# Tuning a nanobody against a Streptomyces DUF6193 protein

The starting design was a 126-residue nanobody aimed at a DUF6193 family natural product biosynthesis protein from an unclassified Streptomyces. Every structure and binding outcome here was computed, and none was measured.

Target sequence: MESIEEEAGSADESVAAKWADVLSCDPDLIDRAVPRTAYSHLSLRQFYPMVGHGVLFLRRSTRWPYARDVATAYPLFKGGYRVFRDSDRTELGEVDTVEEAYALIAAHLPDDCGRPSR

Starting nanobody: QVQLVESGGGSVQAGGSLRLSCAASGNISSIDTYGWFRQAPGKEREGVAALDTKIGVTYYADSVKGRFTVSLDNAKNTVYLQMNSLKPEDTALYYCAAAEDFDPLFGLDPEEYDYWGQGTQVTVSA

Backbone model:
Amino acid sequence: MESIEEEAGSADESVAAKWADVLSCDPDLIDRAVPRTAYSHLSLRQFYPMVGHGVLFLRRSTRWPYARDVATAYPLFKGGYRVFRDSDRTELGEVDTVEEAYALIAAHLPDDCGRPSR
Amino acid sequence: QVQLVESGGGSVQAGGSLRLSCAASGNISSIDTYGWFRQAPGKEREGVAALDTKIGVTYYADSVKGRFTVSLDNAKNTVYLQMNSLKPEDTALYYCAAAEDFDPLFGLDPEEYDYWGQGTQVTVSA
């Protein structure tokens, strides 16, 4: 098993394992509709999912420093989501549903977007 | 070049409320996020709440969600922490902090913060 192939397989395995963890996590940590909706988009499954403060972050790196150029859906107290890309501080929109939020994220992926780099 | 001065601490009975203030001065236009932290005797400093001034979102520790609210008065450059339904476990020295470059994923991690106040004591009696 060559290190290049093992490295690529290891990154894919890390992402898949992390999605399994996030999709089954304690609903007190995050509304499970959020990661389930993100996962319904094939283009988003390739990103490393991380949960913090009730928010799902999708990152292009499995290790620090994490790229921040995939937009994040921030839940609002009033309901709905503010969709924001941290890397260039761009608000993509404010939407009412998690489905709209992830459709917007999937439509605005970075041009050189791909699976997380190592 | 950023100064943070906390005030509003004190003693209160369990179930009571307090509002902490943090006056920010200096080169505050570079601040992305303000945070509130606390440290009880014999414990590590822990994140309580944070407010990202550019995105306009707030973060809370699970232990204070629904009870504490962070806010910013831009005219006064003052960050507030409204603490309701206080419990003896909330007794601690409370710190205001500020960060210039900030990853929201780590928003309650003290290592993300560049500037710190001196702290204000909150004591909650049973």

Residues are numbered sequentially along each chain, without an antibody numbering scheme.

The nanobody sat against several target strands and their neighboring loops. In CDR3, Pro104 and Leu105 rested on the target's Phe57, while Asp101 and Asp103 formed salt bridges with its Arg68 and Arg59. In CDR2, Ile55 lay against the target's Tyr74 and Phe84, and CDR1's Asp32 paired with its Arg89.

Each mutant was built on the best design so far, the incumbent, and compared with it.

## 1. V57T + F102W + P104N

The modeled complex suggested that V57T + F102W + P104N loosened binding sharply, leaving no reliable pose. The binder's Val57 and Pro104 had both touched the target's Tyr74, and Phe102 had made a backbone hydrogen bond to its Arg68. Trading two nonpolar contacts for polar ones may have hurt, though the bulkier tryptophan could share the blame.

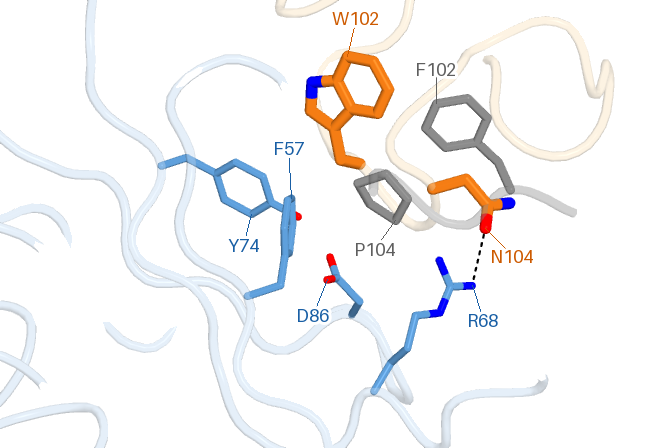
P104N and F102W near the target's Phe57, Arg68, Tyr74 and Asp86, with old side chains gray, new ones orange and target residues blue. Here and below, any dashes link polar atoms that lie close in one sampled model; only those that persist from model to model count as bonds in the text.

## 2. I55D + G56Y

I55D + G56Y left predicted affinity far lower, with no dependable placement. The binder's Ile55 and Gly56 had both hydrogen-bonded through the backbone to the target's Arg82. Aspartate was probably a poor substitute for isoleucine against aromatic rings, and tyrosine may have crowded the turn.

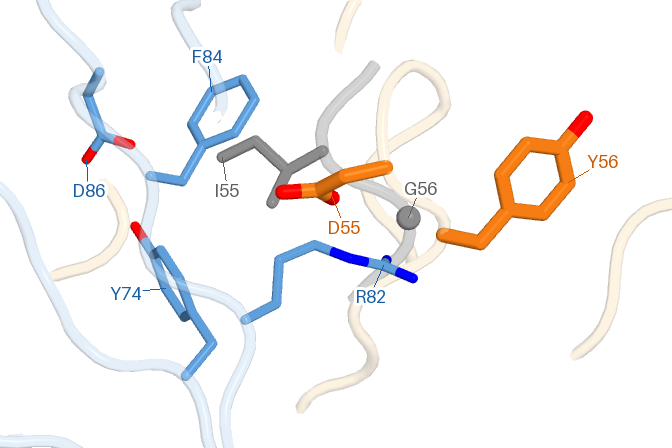
I55D and G56Y laid onto the earlier pose, near the target's Tyr74, Arg82, Phe84 and Asp86.

## 3. L105V

For L105V, the model expected binding to rise, and this mutant became the incumbent. Valine kept leucine's contacts with the target's Met50 and Phe57 but lost the one with Arg59 and a backbone hydrogen bond to His53. The binder's Lys54 also came near the like-charged target Arg68. These changes did not explain the gain.

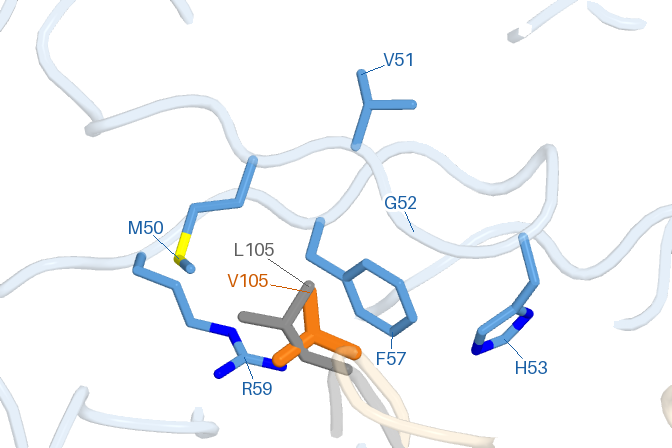
L105V beside the target's Met50, His53, Phe57 and Arg59.

## 4. Y59F + D103N

The Y59F + D103N mutant was dropped: it was predicted to bind far worse and had no convincing pose. The binder's Tyr59 had leaned on the target's His53, and Asp103 had paired with its Arg59. Asparagine keeps aspartate's shape without the charge, so losing the salt bridge was a plausible cause, though tyrosine's hydroxyl disappeared too.

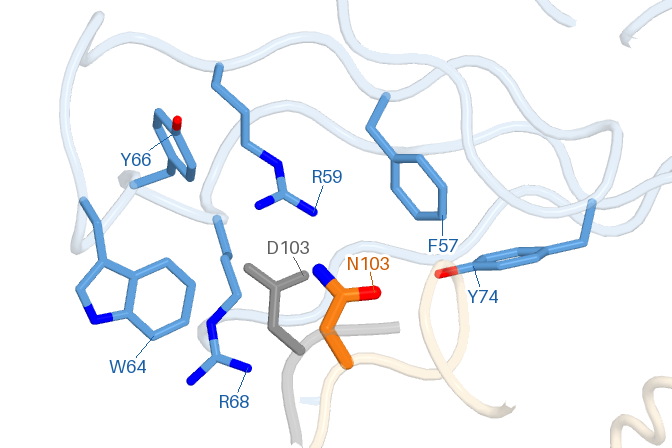
D103N laid onto the earlier pose, near the target's Phe57, Arg59 and Arg68.

## 5. K54L

Modeling suggested that K54L greatly weakened binding, and the pose became uncertain. The binder's Lys54 had formed a salt bridge with the target's Asp86 while sitting near its Arg68 and Arg89. Leucine removed both attraction and repulsion, so this lone swap implied that lysine was worth keeping despite its positive neighbors.

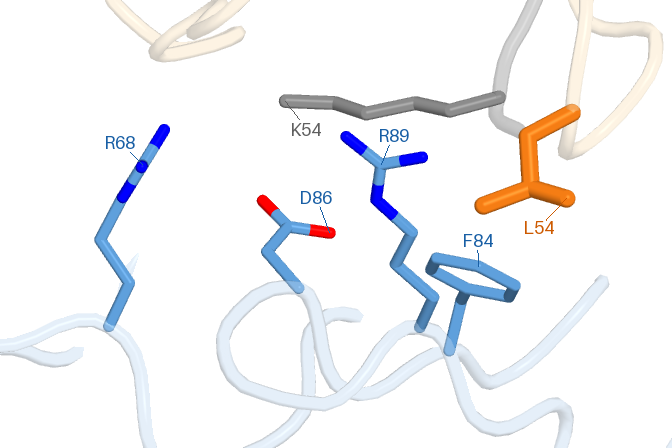
K54L among the target's Arg68, Phe84, Asp86 and Arg89.

## 6. I55W + V105W

Predicted affinity ended up much lower with I55W + V105W, and no trustworthy complex emerged. The binder's Ile55 had fitted against the target's Tyr74 and Phe84, and Val105 against its Met50 and Phe57. One or both sites may have lacked room for tryptophan's double ring.

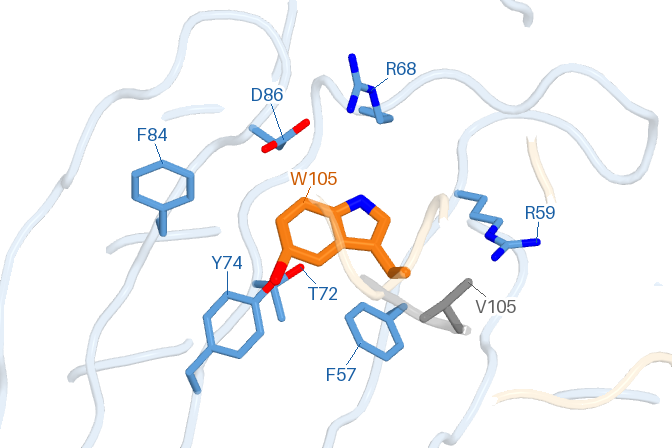
V105W with the target's Phe57, Arg59, Arg68 and Tyr74.

## 7. I55L + Y59N

For I55L + Y59N, binding was expected to fall steeply, with the nanobody's position unresolved. Leucine moved the branch point of the side chain facing the target's Tyr74 and Phe84, while asparagine removed the ring beside its His53. Either could have spoiled the fit.

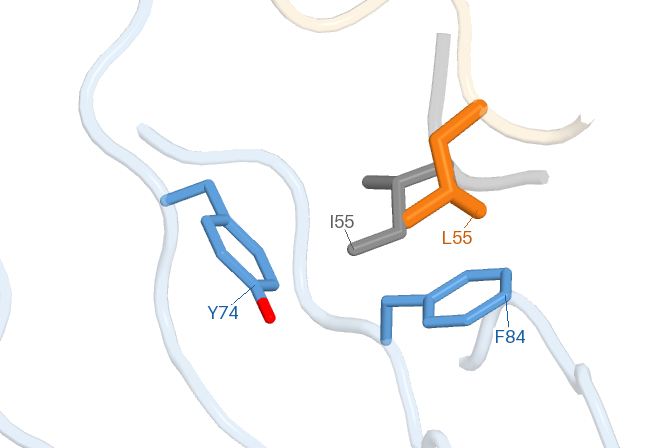
I55L laid onto the earlier pose, beside the target's Tyr74 and Phe84.

## 8. Y59G + F102P + E112I

Y59G + F102P + E112I was discarded as a far weaker predicted binder, lacking a credible pose. Glycine removed the side chain that had met the target's His53, and proline may have distorted the backbone that had bonded to its Arg68. The binder's Glu112 had only grazed the target's Trp64.

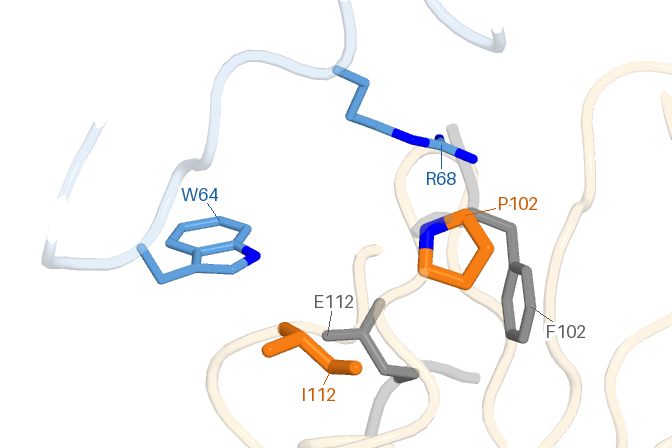
F102P and E112I with the target's Trp64 and Arg68.

## 9. G56S

The modeled complex pointed to looser binding for G56S. Serine retained glycine's backbone hydrogen bond to the target's Arg82, but the target's Tyr74 lost contact with the binder's Pro104 and gained one with Tyr59. That suggested a small, unhelpful shift in seating.

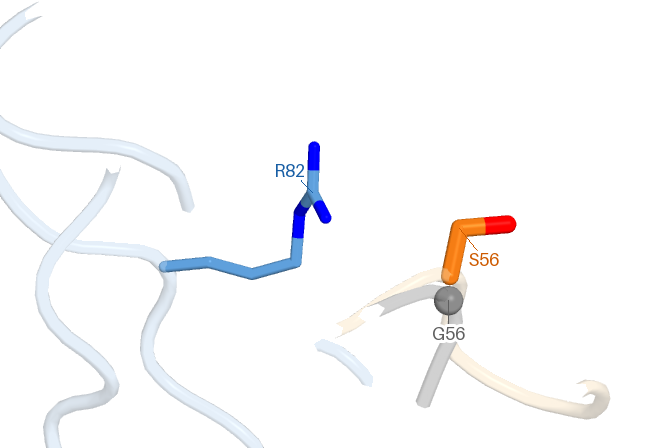
G56S next to the target's Arg82.

## 10. G56R + Y59P + D101E

G56R + Y59P + D101E appeared to leave predicted affinity far lower, without a settled pose. Arginine brought positive charge toward the target's Arg82, proline replaced the ring on its His53, and glutamate lengthened the acid that had paired with its Arg68. Their effects could not be separated.

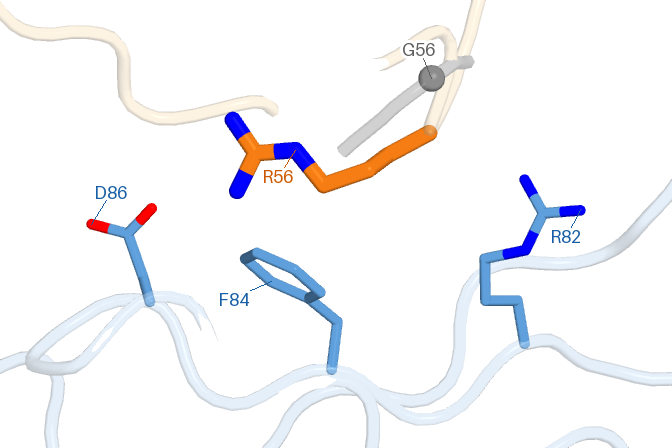
G56R laid onto the earlier pose, near the target's Arg82, Phe84 and Asp86.

## 11. I55L + F102I + F106L

With I55L + F102I + F106L, the model expected binding to fall. The binder's Leu55 touched the target's Phe84 and Arg89 but no longer Tyr74, and Leu106 lost phenylalanine's contact with Trp64. Ile102 kept the backbone bond to the target's Arg68.

The binder's Asp52 gained a salt bridge with the target's Arg89 but came near its Asp86, which lost its bridge to Lys54. Thinner aromatic packing and rearranged charges may both have contributed.

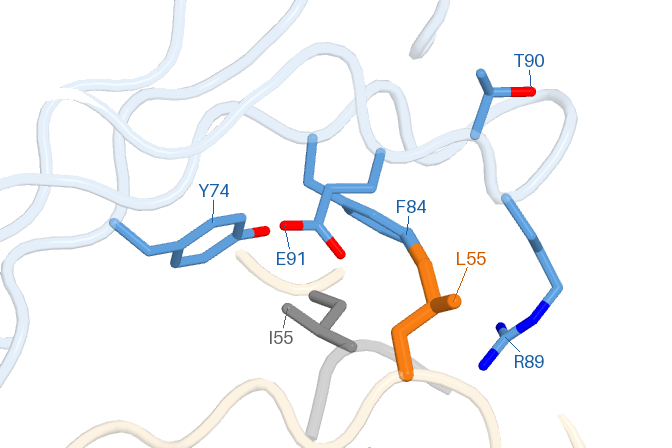
I55L near the target's Tyr74, Phe84 and Arg89.

## 12. G56T + F102D + P104R

The G56T + F102D + P104R mutant was set aside, with far worse predicted binding and no clear docking position. The binder's Pro104 had nestled against the target's Phe57, Tyr74 and Asp86. A long, charged arginine probably fitted poorly there, though the other swaps could have disturbed the backbone bonds to the target's Arg82 and Arg68.

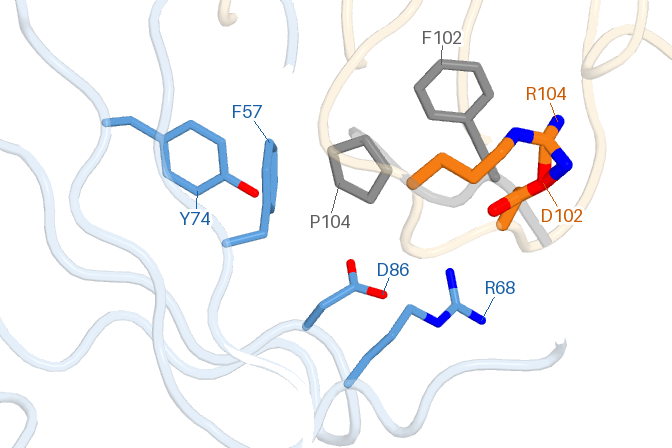
P104R and F102D laid onto the earlier pose, near the target's Phe57, Arg68, Tyr74 and Asp86.

## 13. T53K + V105L

Modeling suggested that T53K + V105L tightened binding, making this the new incumbent. The restored Leu105 touched the target's Met50 and Phe57 as valine had, and neither threonine nor lysine at binder position 53 made a lasting contact. The binder's Tyr59 gained contact with the target's Tyr74, while Lys54 moved away from the charge of its Arg89.

This mutant differed from the start only by T53K, so that swap appeared helpful, perhaps by repositioning CDR2.

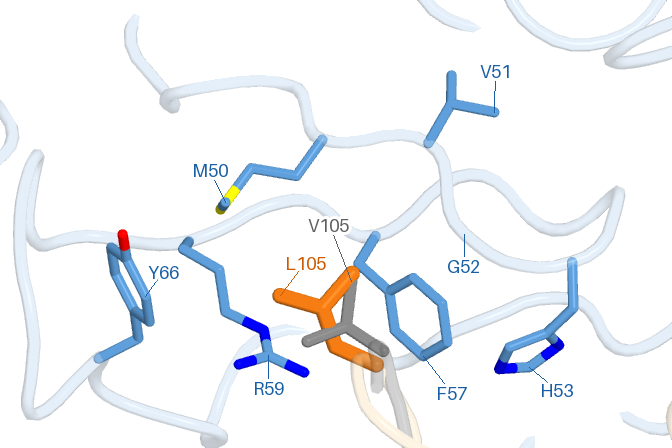
V105L beside the target's Met50, His53, Phe57 and Arg59.

## 14. G56D + V57F + L108F

G56D + V57F + L108F left predicted affinity higher, and all three swaps were carried forward. The binder's new Phe57 spread across the target's Val55, Tyr74 and Pro75, where valine had reached only Tyr74. Phe108 rested on the target's His53, which leucine had merely brushed.

Asp56 lost glycine's backbone bond and hardly met the target's Arg82, and the binder's Tyr59 and Pro104 gave up contacts with Tyr74 and Asp86, respectively. Broader aromatic packing was a likely source of the gain, but no swap was tested alone.

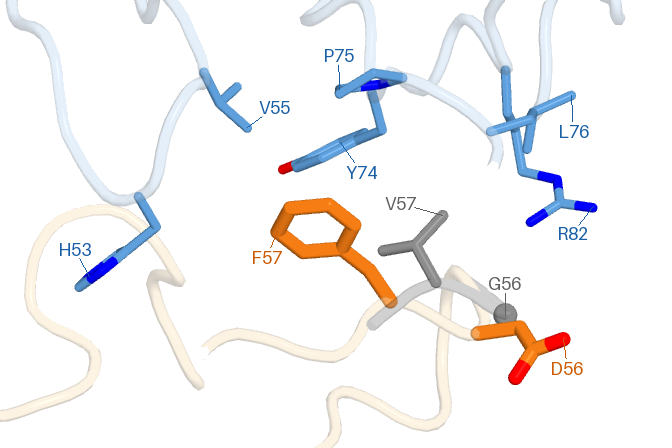
V57F and G56D near the target's Val55, Tyr74, Pro75 and Arg82.

## 15. F106I + F108W + E112R

For F106I + F108W + E112R, the model expected binding to fall sharply. The binder's Phe106 had touched the target's Trp64 and Tyr66, whereas isoleucine reached only Trp64. Trp108 stayed on the target's His53, and Arg112 met Trp64 more fully than glutamate had. The lost ring and added positive charge may have mattered, but the contacts hardly explained so large a decline.

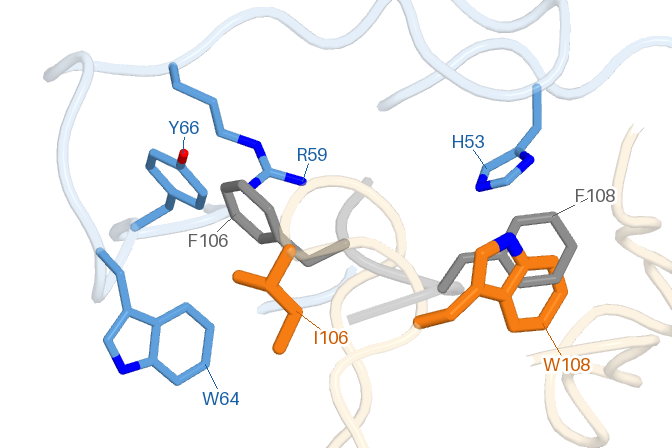
F106I and F108W with the target's His53, Arg59, Trp64 and Tyr66.

## 16. D103S + F108Y + E112Q

D103S + F108Y + E112Q was dropped, predicted to bind much more weakly and without a reliable pose. Serine could not replace Asp103's salt bridge to the target's Arg59, echoing mutant 4. Tyrosine also added a hydroxyl near the target's His53, and glutamine neutralized a marginal contact with its Trp64, so the cause remained uncertain.

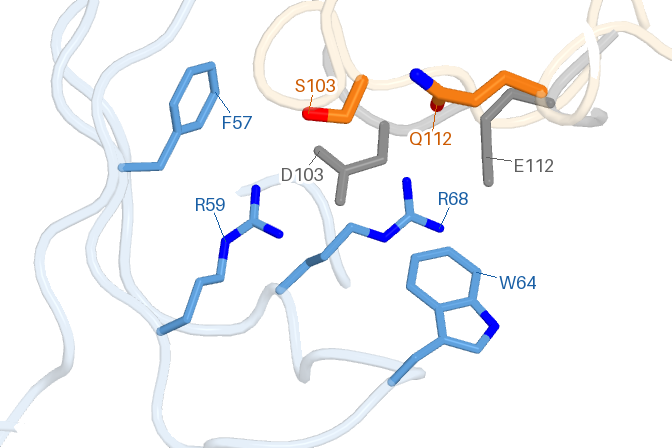
D103S and E112Q laid onto the earlier pose, near the target's Phe57, Arg59, Trp64 and Arg68.

## 17. I31V + I55P

The modeled complex suggested that I31V + I55P loosened binding. Binder position 31 made no persistent contact before or after. Pro55 kept isoleucine's contacts with the target's Tyr74, Phe84 and Arg82, but the binder's Lys54 lost its salt bridge to Asp86. Proline may have reshaped the loop enough to displace its neighbor.

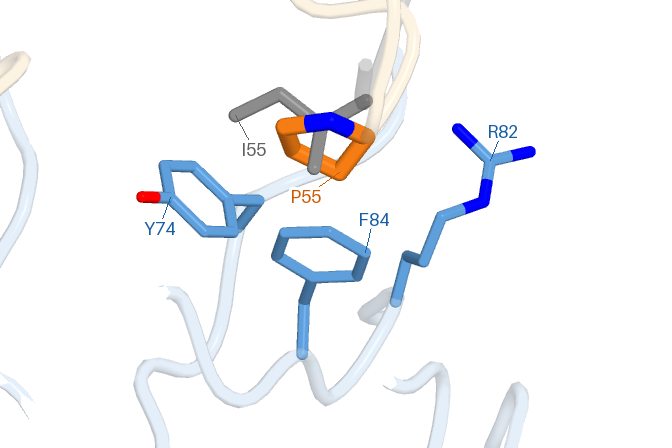
I55P against the target's Tyr74, Arg82 and Phe84.

## What this target wants

The overall best was mutant 14, carrying T53K + G56D + V57F + L108F relative to the start. Its predicted binding was far better than the starting design's, although the modeled interface was only moderately confident.

Final nanobody: QVQLVESGGGSVQAGGSLRLSCAASGNISSIDTYGWFRQAPGKEREGVAALDKKIDFTYYADSVKGRFTVSLDNAKNTVYLQMNSLKPEDTALYYCAAAEDFDPLFGFDPEEYDYWGQGTQVTVSA

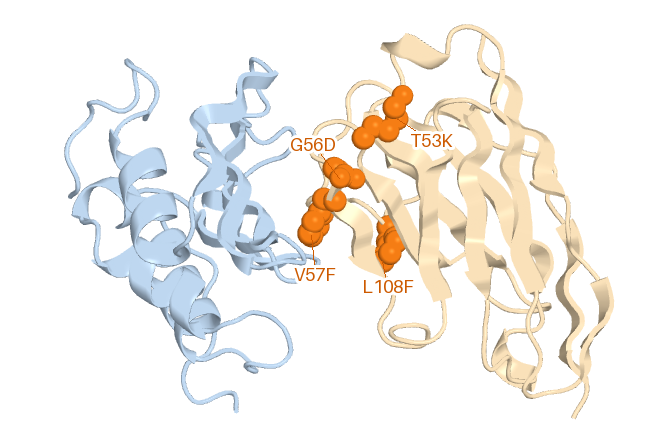
The whole final complex, with the target pale blue, the binder pale orange and side chains that differ from the start as orange spheres.

The predictions favored a compact nonpolar core: the binder's Ile55 against the target's Tyr74 and Phe84, Pro104 against its Phe57 and Tyr74, and leucine or valine at 105 against its Met50 and Phe57. Around that core they favored aromatic rings, with the binder's Phe57 over the target's Val55, Tyr74 and Pro75, Phe106 on its Trp64 and Tyr66, and Tyr59 and Phe108 on its His53.

They also favored matched charges. The binder's Asp32, Asp101 and Asp103 met the target's Arg89, Arg68 and Arg59, respectively, and Lys54 met its Asp86. Lys53 seemed to help indirectly.

The clearest swaps to avoid were K54L and G56S, each unfavorable alone, although aspartate at 56 was accepted in combination. More tentatively, since the evidence came from combined swaps, the predictions argued against neutralizing the binder's Asp103, replacing its Ile55, Tyr59, Phe102, Pro104 or Phe106, or crowding the core with tryptophan.